# Mutations of a minibinder directed at a bacterial DUF6036 protein

## The starting design and its pose

The starting design was a 67-residue minibinder modelled against a bacterial DUF6036 domain-containing protein.

Target sequence: MRTRNPSLPADFVDLLAAFADADVRYLVVGGYAVGFHDRPRTTKDLDLFLDADRENMRRACDALRMFGVPESIVVDLDAATPEEIVWLGVPPLRVDFLQSMKGASFGDAWERRVVAEWEGVSVNIVSLDDLIEAKRAAGRPQDLVDMQNLERARLLRGG

Starting binder sequence: MVYMRQDLARDEIVAIIFLTINGEERRFEFRFPDTDEGYRRAEALAERAAAIAAENPDIQLYKPRRR

Backbone model:
């Protein structure tokens, strides 16, 4: 039986709720997105693809301040270029912030997003098609395994 | 709190560790090559810092989680 509603650590739920309250545009990608579209799996990182638009980044930074992230970290995160990845925390409670994804612009991926409810919080998840293309474009051995599993999941759903 | 980021201008990964030691805030910054090995070393450092804090009550990682 497949499930689309993973069990999340409370800190992730709280972060996603803070982003929702602040109207931050983000998409869940990576392992949690793979688990949503294929099979639930243990994953340690929450990967968030943020809209690099400066107003959205301002909202994200404000939400992180309200969440309790130290000011010096928020300033440093805000100064990162769109091509730079930021990691906050350690497994099993690490959040990865990305401002770019291979295979799709944020705007296009946002329009195709899947909206789900996880632990009472509305979350935005990258579409299956965009996730497959991102994995194909990334091309590392694990990415290609994920891509193949996602392609199988798409076929079985009869798309 | 543990924070890592790419610094593409320098081709490095920056790891920043915030600790409270006996109530006093400390900040440590480490830099590694922006390679798969450099990332793994930065990650291992971050995980080691968390483990040390978990085992030593006088050392605390700053936690952003609200209560």
């Amino acid at each position: 039986m497949r499930t689309r509603n993973p069990s999340l650590p409370a800190d992730f739920v709280d972060l996603l709720a803070a982003f929702a309250d602040a109207d931050v545009r983000y998409l869940v990608v990576g392992g949690y997105a793979v688990g949503f579209h294929d099979r639930p799996r243990t994953t340690k990182d929450l990967d968030l693809f943020l809209d690099a638009d400066r107003e959205n980044m301002r909202r994200a930074c404000d939400a992180l301040r309200m969440f309790g992230v130290p000011e010096s970290i928020v300033v440093d995160l805000d100064a990162a270029t769109p091509e730079e990845i930021v990691w906050l925390g350690v497994p099993p409670l690490r959040v990865d912030f990305l401002q770019s994804m291979k295979g799709a612009s944020f705007g296009d991926a946002w329009e195709r997003r899947v909206v789900a409810e996880w632990e009472g919080v509305s979350v935005n998840i990258v579409s299956l098609d965009d996730l497959i293309e991102a994995k194909r474009a990334a091309g590392r051995p694990q990415d290609l395994v994920d891509m193949q599993n996602l392609e199988r999941a798409r076929l079985l759903r009869g798309g | 709190m543990v924070y890592m980021r790419q610094d593409l201008a320098r081709d490095e990964i920056v790891a920043i560790i915030f600790l409270t030691i006996n109530g006093e805030e400390r900040r440590f910054e480490f830099r590694f090559p922006d390679t798969d090995e450099g990332y793994r070393r930065a990650e291992a450092l971050a995980e080691r810092a968390a483990a040390i804090a978990a085992e030593n009550p006088d050392i605390q990682l700053y936690k952003p989680r609200r209560r």

All structures and effects on binding were computed predictions, not measurements.

The binder's first strand paired with the target's backbone at Ile85, Trp87 and Gly89. From this strand, Met1 and Tyr3 lay against target Ile73 and Leu88, and Arg5 formed a salt bridge with target Asp76. The binder's second strand placed Phe18 on target Ile73, its helix reached target Trp87 and Arg94, and its C-terminal tail followed the target from Met66 to Pro70.

Each round mutated the running best, initially this design, and mutations were carried forward only when predicted binding improved.

## The loops and the second strand

Round 1 combined the loop mutations L8H, D34N and K63R. Binder Leu8 had touched target Glu83 and Glu84, whereas binder Asp34 and Lys63 had no persistent partners. Compared with the starting design, the variant was predicted to bind tighter, and it became the running best. Binder His8 kept the leucine's contacts, Arg63 formed a salt bridge with target Asp11, and binder Arg67 gained a backbone hydrogen bond to target Met66. Better anchoring of the tail may have helped, although no mutation was tested alone.

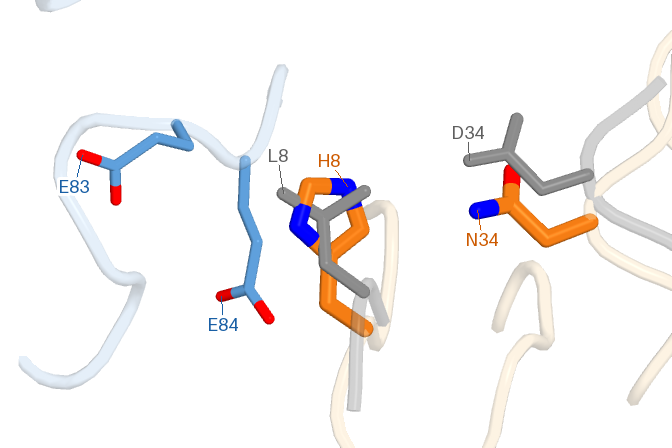
L8H and D34N are shown with target Glu83 and Glu84, with old side chains gray, new ones orange and target residues blue. Each close-up shows one of several predicted models, with close polar atoms joined by dashes; some don't hold up in repeat predictions, and the text doesn't count them.

Round 2 introduced I16M in the second strand, where Ile16 had made no lasting contact with the target. The variant was no different from the running best in predicted binding, or nearly so, and was set aside. Methionine reached target Asp76, but a nonpolar chain beside a carboxylate probably offered little.

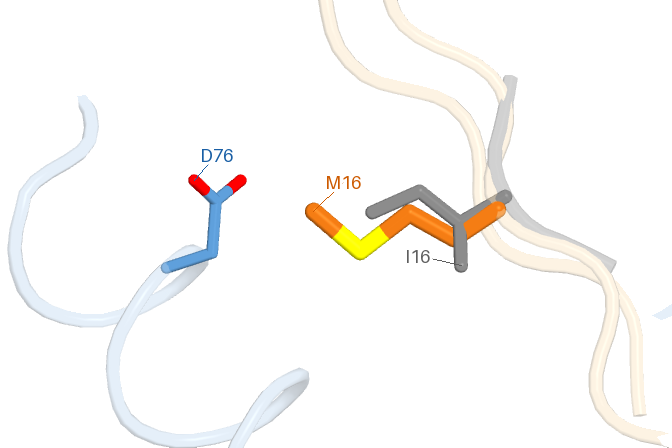
I16M is shown with target Asp76.

## The paired strand and the tail

Round 3 made V2H, Y62W and R66Y. Binder Val2 had paired with target Gly89 and touched Val90. In the tail, Tyr62 had engaged target Gly68 and Pro70, and binder Arg66 had met target Asp14 and Asp21. With these mutations in place, the binder was predicted to underperform the running best by a wide margin. It could not be placed reliably, so no new contacts were available to explain the loss.

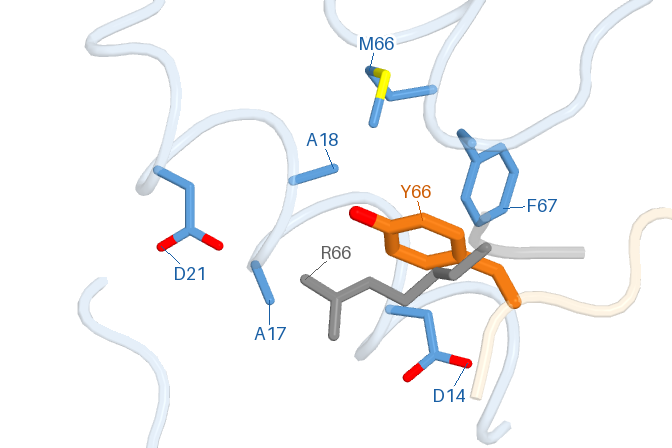
R66Y is shown with target Asp14, Ala17, Ala18, Asp21, Met66 and Phe67.

Round 4 tested M4F, Q6E and P64V. Binder Met4 and Gln6 had paired with target Trp87 and Ile85, respectively, and binder Pro64 had rested on target Phe67 and Gly68. With these mutations, predicted affinity fell sharply. No dependable pose emerged. A glutamate near target Glu84 might have been repelled, but either companion mutation could also have been responsible.

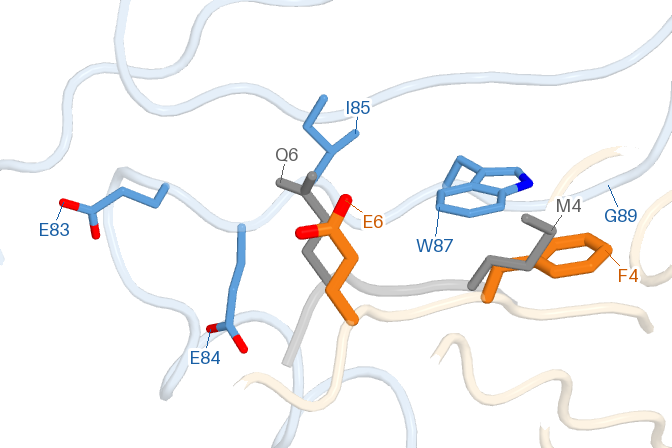
Q6E and M4F are shown with target Glu83, Glu84, Ile85, Trp87 and Gly89.

## The second strand and the helix

Round 5 introduced T20I at a second-strand threonine that had no regular contact with the target. Against the running best, the variant was predicted to bind tighter, and T20I was retained. Ile20 also stayed off the target. Elsewhere, binder Ile16 now met target Ile73 and binder Arg66 paired with the backbone of target Phe67, while binder Arg5 stopped packing against target Asp76. The benefit was presumably indirect, with a nonpolar, strand-favoring residue steadying the binder's sheet.

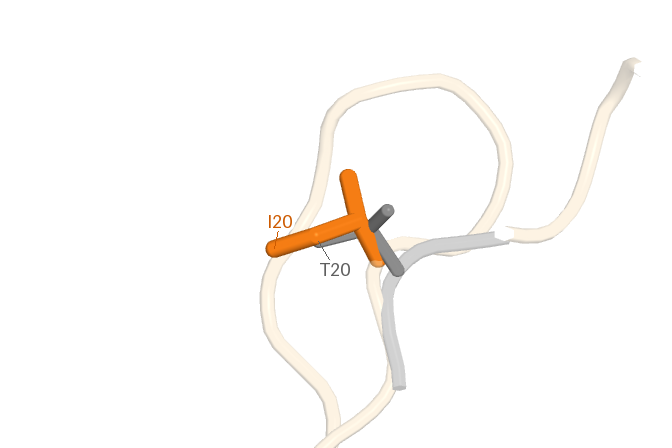
T20I is shown, with no target residue near enough to be drawn.

Round 6 combined D11G and I16M in the second strand with A46I in the helix. Binder Asp11 had lacked a steady partner, Ile16 had touched target Ile73, and binder Ala46 had only grazed target Val90. The variant was predicted to be a far stronger binder than the running best, and all three mutations were carried forward. Binder Met16 lay across target Ser72, Ile73 and Asp76, binder Ile46 and Val2 gained contact with target Trp87, and binder Gly11 remained apart. Fuller burial of the tryptophan was a plausible cause, since I16M alone had been neutral in an earlier background, but the contributions were not separated.

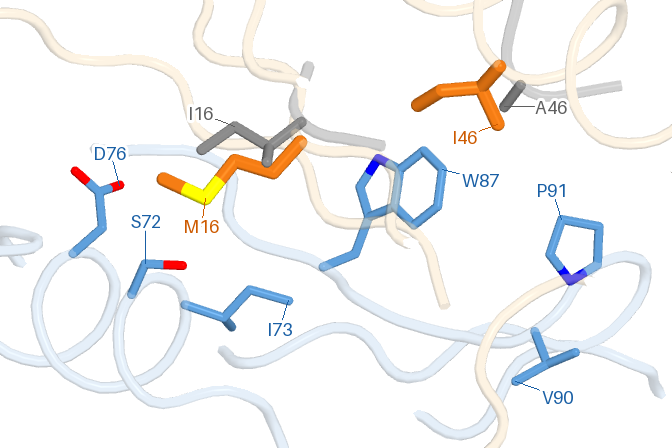
I16M and A46I are shown with target Ser72, Ile73, Asp76, Trp87, Val90 and Pro91.

Round 7 made M16V, F18R and Y62S. Binder Met16 had covered target Ser72, Ile73 and Asp76, while binder Phe18 and Tyr62 had both leaned on target Pro70. With these in place, the binder greatly underperformed the running best in the prediction. Its position was unresolved, possibly because the smaller or charged replacements could not cover the nonpolar surface at target Pro70 and Ile73.

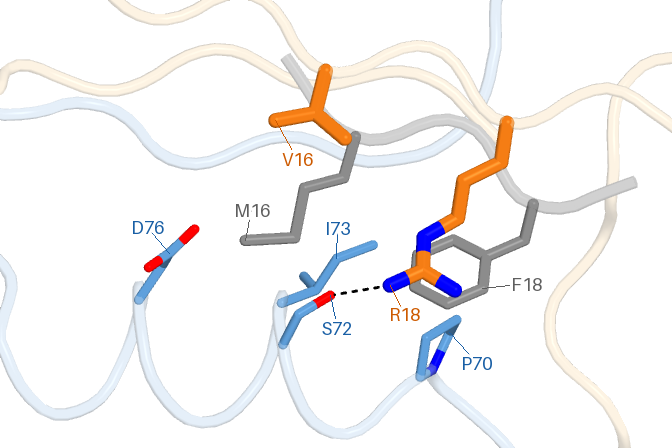
F18R and M16V are shown with target Pro70, Ser72, Ile73 and Asp76.

## Around target Asp76 and Trp87

Round 8 tested R5K, E25V and P64V. Binder Arg5 had formed salt bridges with target Asp76 and Glu84 and hydrogen bonds to the backbone of Asp76 and Ala79. Binder Glu25 had brushed target Pro70, and binder Pro64 had covered target Phe67 and Gly68. Computed affinity fell steeply, and no reliable complex was obtained. Lysine keeps the charge but lacks arginine's broad hydrogen-bonding group, which may have mattered, although the other mutations confounded this reading.

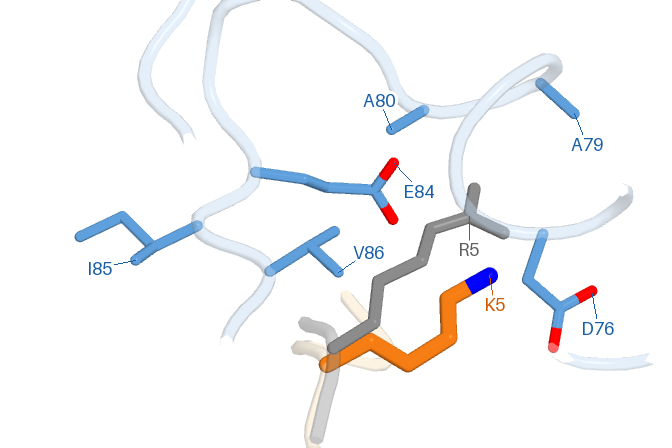
R5K is shown with target Asp76, Ala79, Ala80, Glu84, Ile85 and Val86.

Round 9 examined M4F alone. Binder Met4 had lain against target Trp87 and paired with its backbone. Relative to the running best, the variant was predicted to bind much more weakly. Phenylalanine kept both interactions, but binder Val2 lost its packing with target Trp87 and Pro91, and binder Met1 left target Gly89. The rigid ring probably crowded a site that flexible methionine could share with its neighbors.

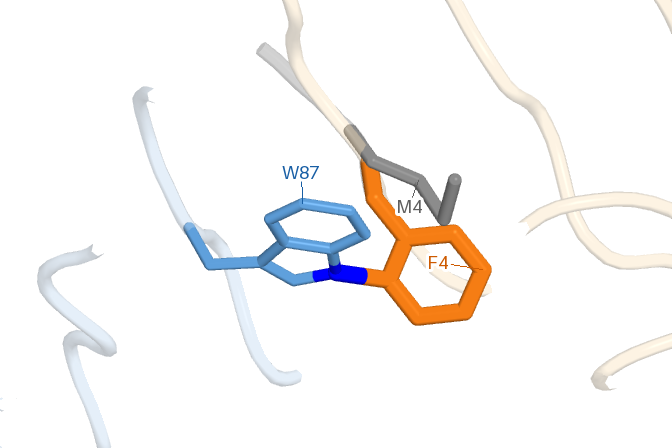
M4F is shown with target Trp87.

Round 10 combined M16Y, Y39I and I46A. Binder Met16 had spanned target Ser72, Ile73 and Asp76. In the binder's helix, Tyr39 had touched target Ile85 and hydrogen-bonded to Trp87, against which binder Ile46 also rested. This variant was a far weaker predicted binder than the running best. Tyr16 only skimmed target Asp76, binder Ile39 had no stable contact, and binder Ala46 scarcely reached target Val90. The loss likely reflected thinner packing on both sides of the paired strand.

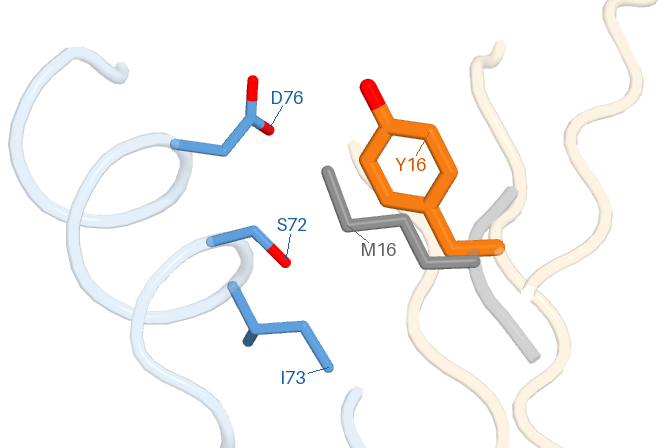
M16Y is shown with target Ser72, Ile73 and Asp76.

## The target surface from Met66 to Ile73

Round 11 introduced F18V, replacing a ring that had sat on target Pro70 and Ile73. With F18V in place, the binder was expected to fall far short of the running best. Valine hardly reached either residue, and contacts shifted along the first strand. This nonpolar patch apparently needed a larger side chain to bridge the gap from the binder's sheet.

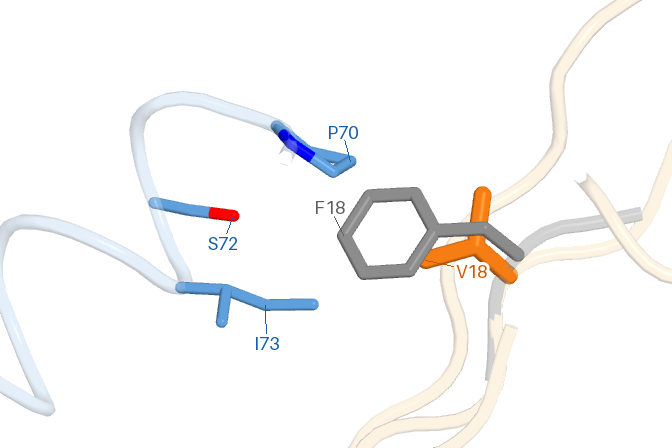
F18V is shown with target Pro70, Ser72 and Ile73.

Round 12 made V2T, F18L and R67P. Binder Val2 had touched target Trp87 and Pro91, binder Phe18 had covered target Pro70 and Ile73, and binder Arg67 had paired with target Met66. Modelled affinity dropped markedly. The threonine hydrogen-bonded to target Gly89 and shifted onto Val90, while the leucine retained only target Pro70. The proline, which has no amide hydrogen, touched target Met66 and Phe67 without the backbone bond. Any of these changes could have contributed, and the lost reach at binder position 18 echoed F18V.

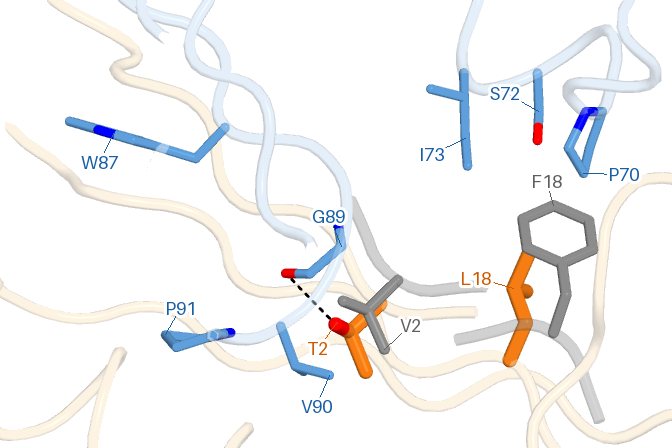
V2T and F18L are shown with target Pro70, Ile73, Trp87, Gly89, Val90 and Pro91.

Round 13 tested M16V, P64S and R67E. Binder Met16 had lain on the target helix around Ile73, binder Pro64 on target Phe67 and Gly68, and binder Arg67 on target Met66. Versus the running best, the variant was predicted to bind far more weakly. Its pose was uncertain, so reduced nonpolar contact and the charge reversal in the tail remained only candidate explanations.

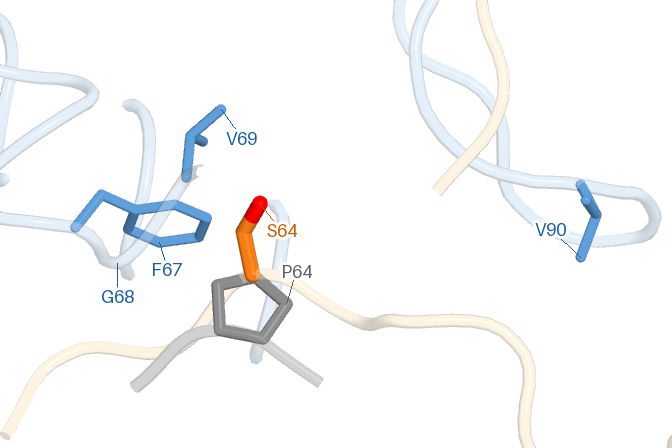
P64S is shown with target Phe67, Gly68, Val69 and Val90.

Round 14 introduced P64L alone, at the tail proline that had rested on target Phe67 and Gly68. The variant was a weaker predicted binder than the running best. Leucine kept those contacts and added target Val69, and binder Arg66 gained a salt bridge with target Asp14. However, binder Arg65 lost its backbone hydrogen bond to target Phe67. Proline probably held the tail in a shape that mattered more than the added contacts.

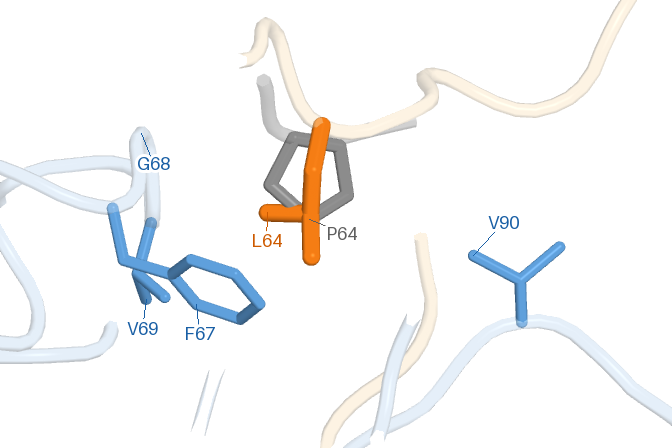
P64L is shown with target Phe67, Gly68, Val69 and Val90.

## The chain ends and the third strand

Round 15 combined M1R, R5S and E25I. Binder Met1 had nestled against target Val69, Ile73 and Gly89, binder Arg5 had bridged target Asp76 and Glu84, and binder Glu25 had grazed target Pro70. With these in place, the binder was predicted to underperform the running best severely. No trustworthy pose was found. A charge in the nonpolar site and removal of the salt bridges were both plausible causes.

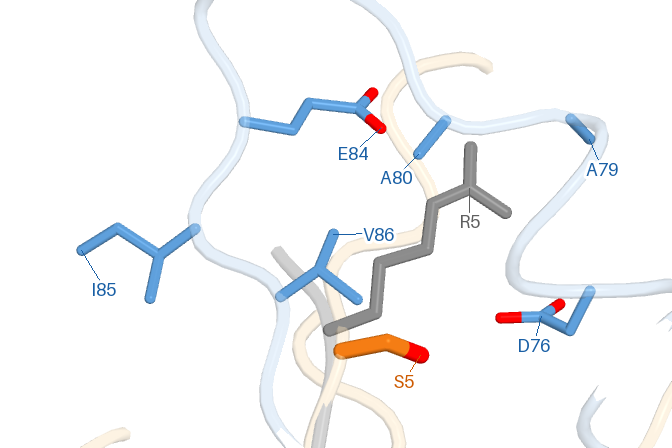
R5S is shown with target Asp76, Ala79, Ala80, Glu84 and Val86, with the variant superimposed on the earlier design's pose.

Round 16 made E25R in the third strand, where glutamate had only just reached target Pro70. With E25R, predicted affinity fell. Arginine made fuller contact with that proline, but binder Tyr39 lost target Ile85 and Trp87, and binder Arg5 no longer packed against target Ala79. These losses may have outweighed the gain, though the contacts did not show how they arose.

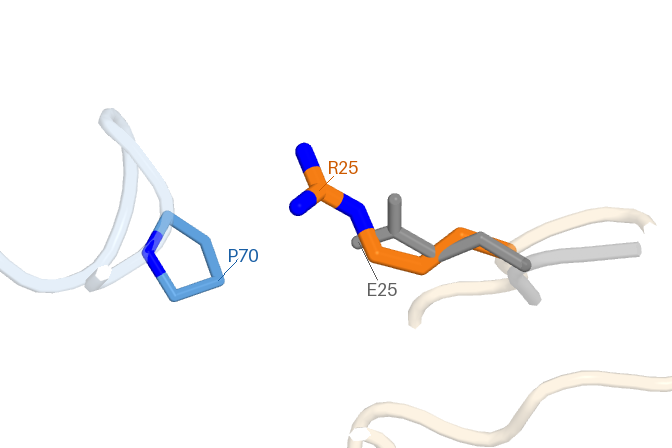
E25R is shown with target Pro70.

Round 17 tested M1Q, R65K and R66L. Binder Met1 had occupied the site at target Val69 and Ile73, and binder Arg65 had paired with target Phe67. Binder Arg66 had crossed target Ala17 and Ala18 to form a salt bridge with Asp21. Compared with the running best, the variant was computed to bind much more weakly. It had no well-defined pose. Polar glutamine may have suited the methionine's site poorly, but its effect was not isolated.

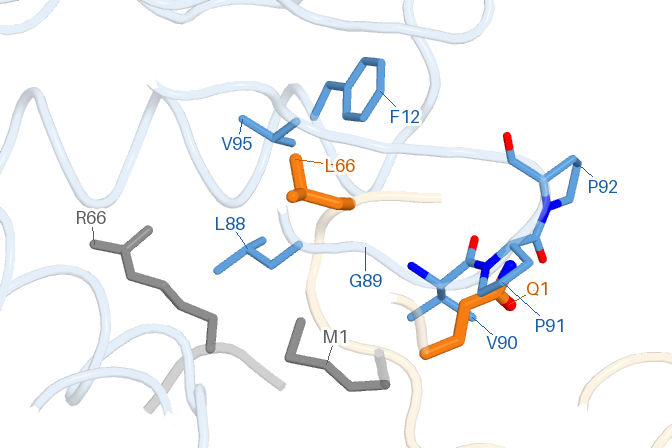
R66L and M1Q are shown with target Phe12, Leu88 to Pro92 and Val95, with the variant superimposed on the earlier design's pose.

Round 18 introduced R66P, removing the arginine that had met target Ala17, Ala18 and Asp21. The variant was essentially no different from the running best in predicted binding and was not adopted. Proline settled against target Asp14 and Phe67 instead, suggesting that the salt bridge was dispensable or that the new packing compensated for it.

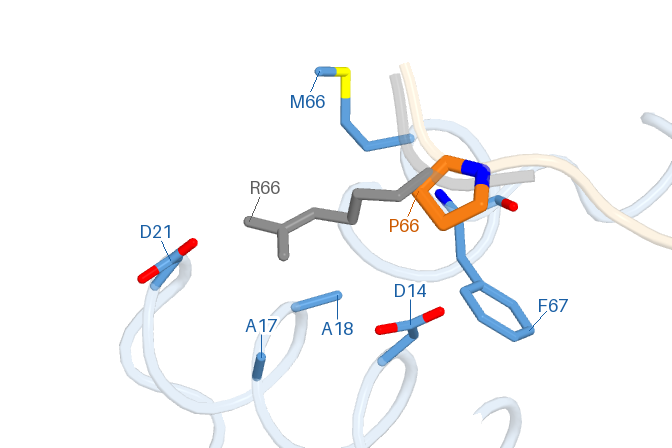
R66P is shown with target Asp14, Ala17, Ala18, Asp21, Met66 and Phe67.

Round 19 combined E25D, I46L and R65Y. Binder Glu25 had brushed target Pro70, binder Ile46 had touched target Trp87, and binder Arg65 had paired with the backbone of target Phe67. With these in place, the binder was predicted to underperform the running best. The aspartate made no lasting contact, the leucine still met target Trp87, and the tyrosine lay on target Asp14 and Phe67 without the backbone bond. Losing that bond, or the packing of binder Val2 against target Trp87 and Pro91, may have caused the decline.

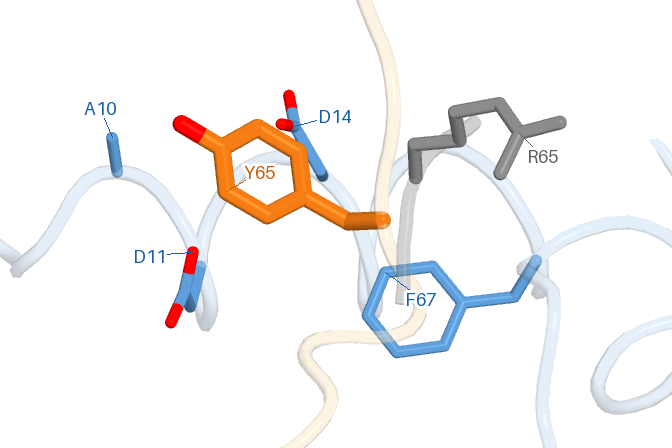
R65Y is shown with target Ala10, Asp11, Asp14 and Phe67.

## The whole interface

The best design overall came from round 6 and carried L8H, D11G, I16M, T20I, D34N, A46I and K63R. It was predicted to bind far better than the starting design, with a confidently modelled interface.

Final binder sequence: MVYMRQDHARGEIVAMIFLIINGEERRFEFRFPNTDEGYRRAEALIERAAAIAAENPDIQLYRPRRR

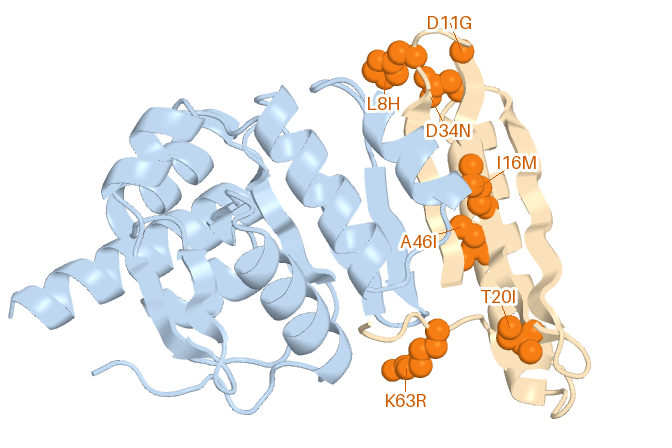
The final complex is shown with the target pale blue, the binder pale orange and side chains that differ from the start as orange spheres.

The predictions favored a binder strand paired with target Ile85 to Gly89 and flanked by nonpolar packing. In the best design, binder Met1 and Tyr3 covered the surface near target Ile73, and binder Arg5 joined target Asp76 and Glu84, although none of these was tested alone. Target Trp87 was best accommodated by flexible methionine at binder position 4, accompanied by Val2, Tyr39 and Ile46. Target Pro70 and Ile73 favored a large nonpolar ring at binder position 18, with Met16 alongside and nonpolar Ile20 supporting the interface indirectly.

In the tail, the predictions favored binder Pro64 and backbone hydrogen bonds to target Met66 and Phe67, with binder Arg63 facing target Asp11, while binder position 66 tolerated proline. They argued against phenylalanine at binder position 4, a short side chain at 18, leucine at 64 and arginine at 25. Less certainly, they also disfavored polar residues at position 1 and replacement of Arg5. Added local contacts brought no predicted benefit when they came at the expense of the tail's backbone pairing or the interactions around target Trp87.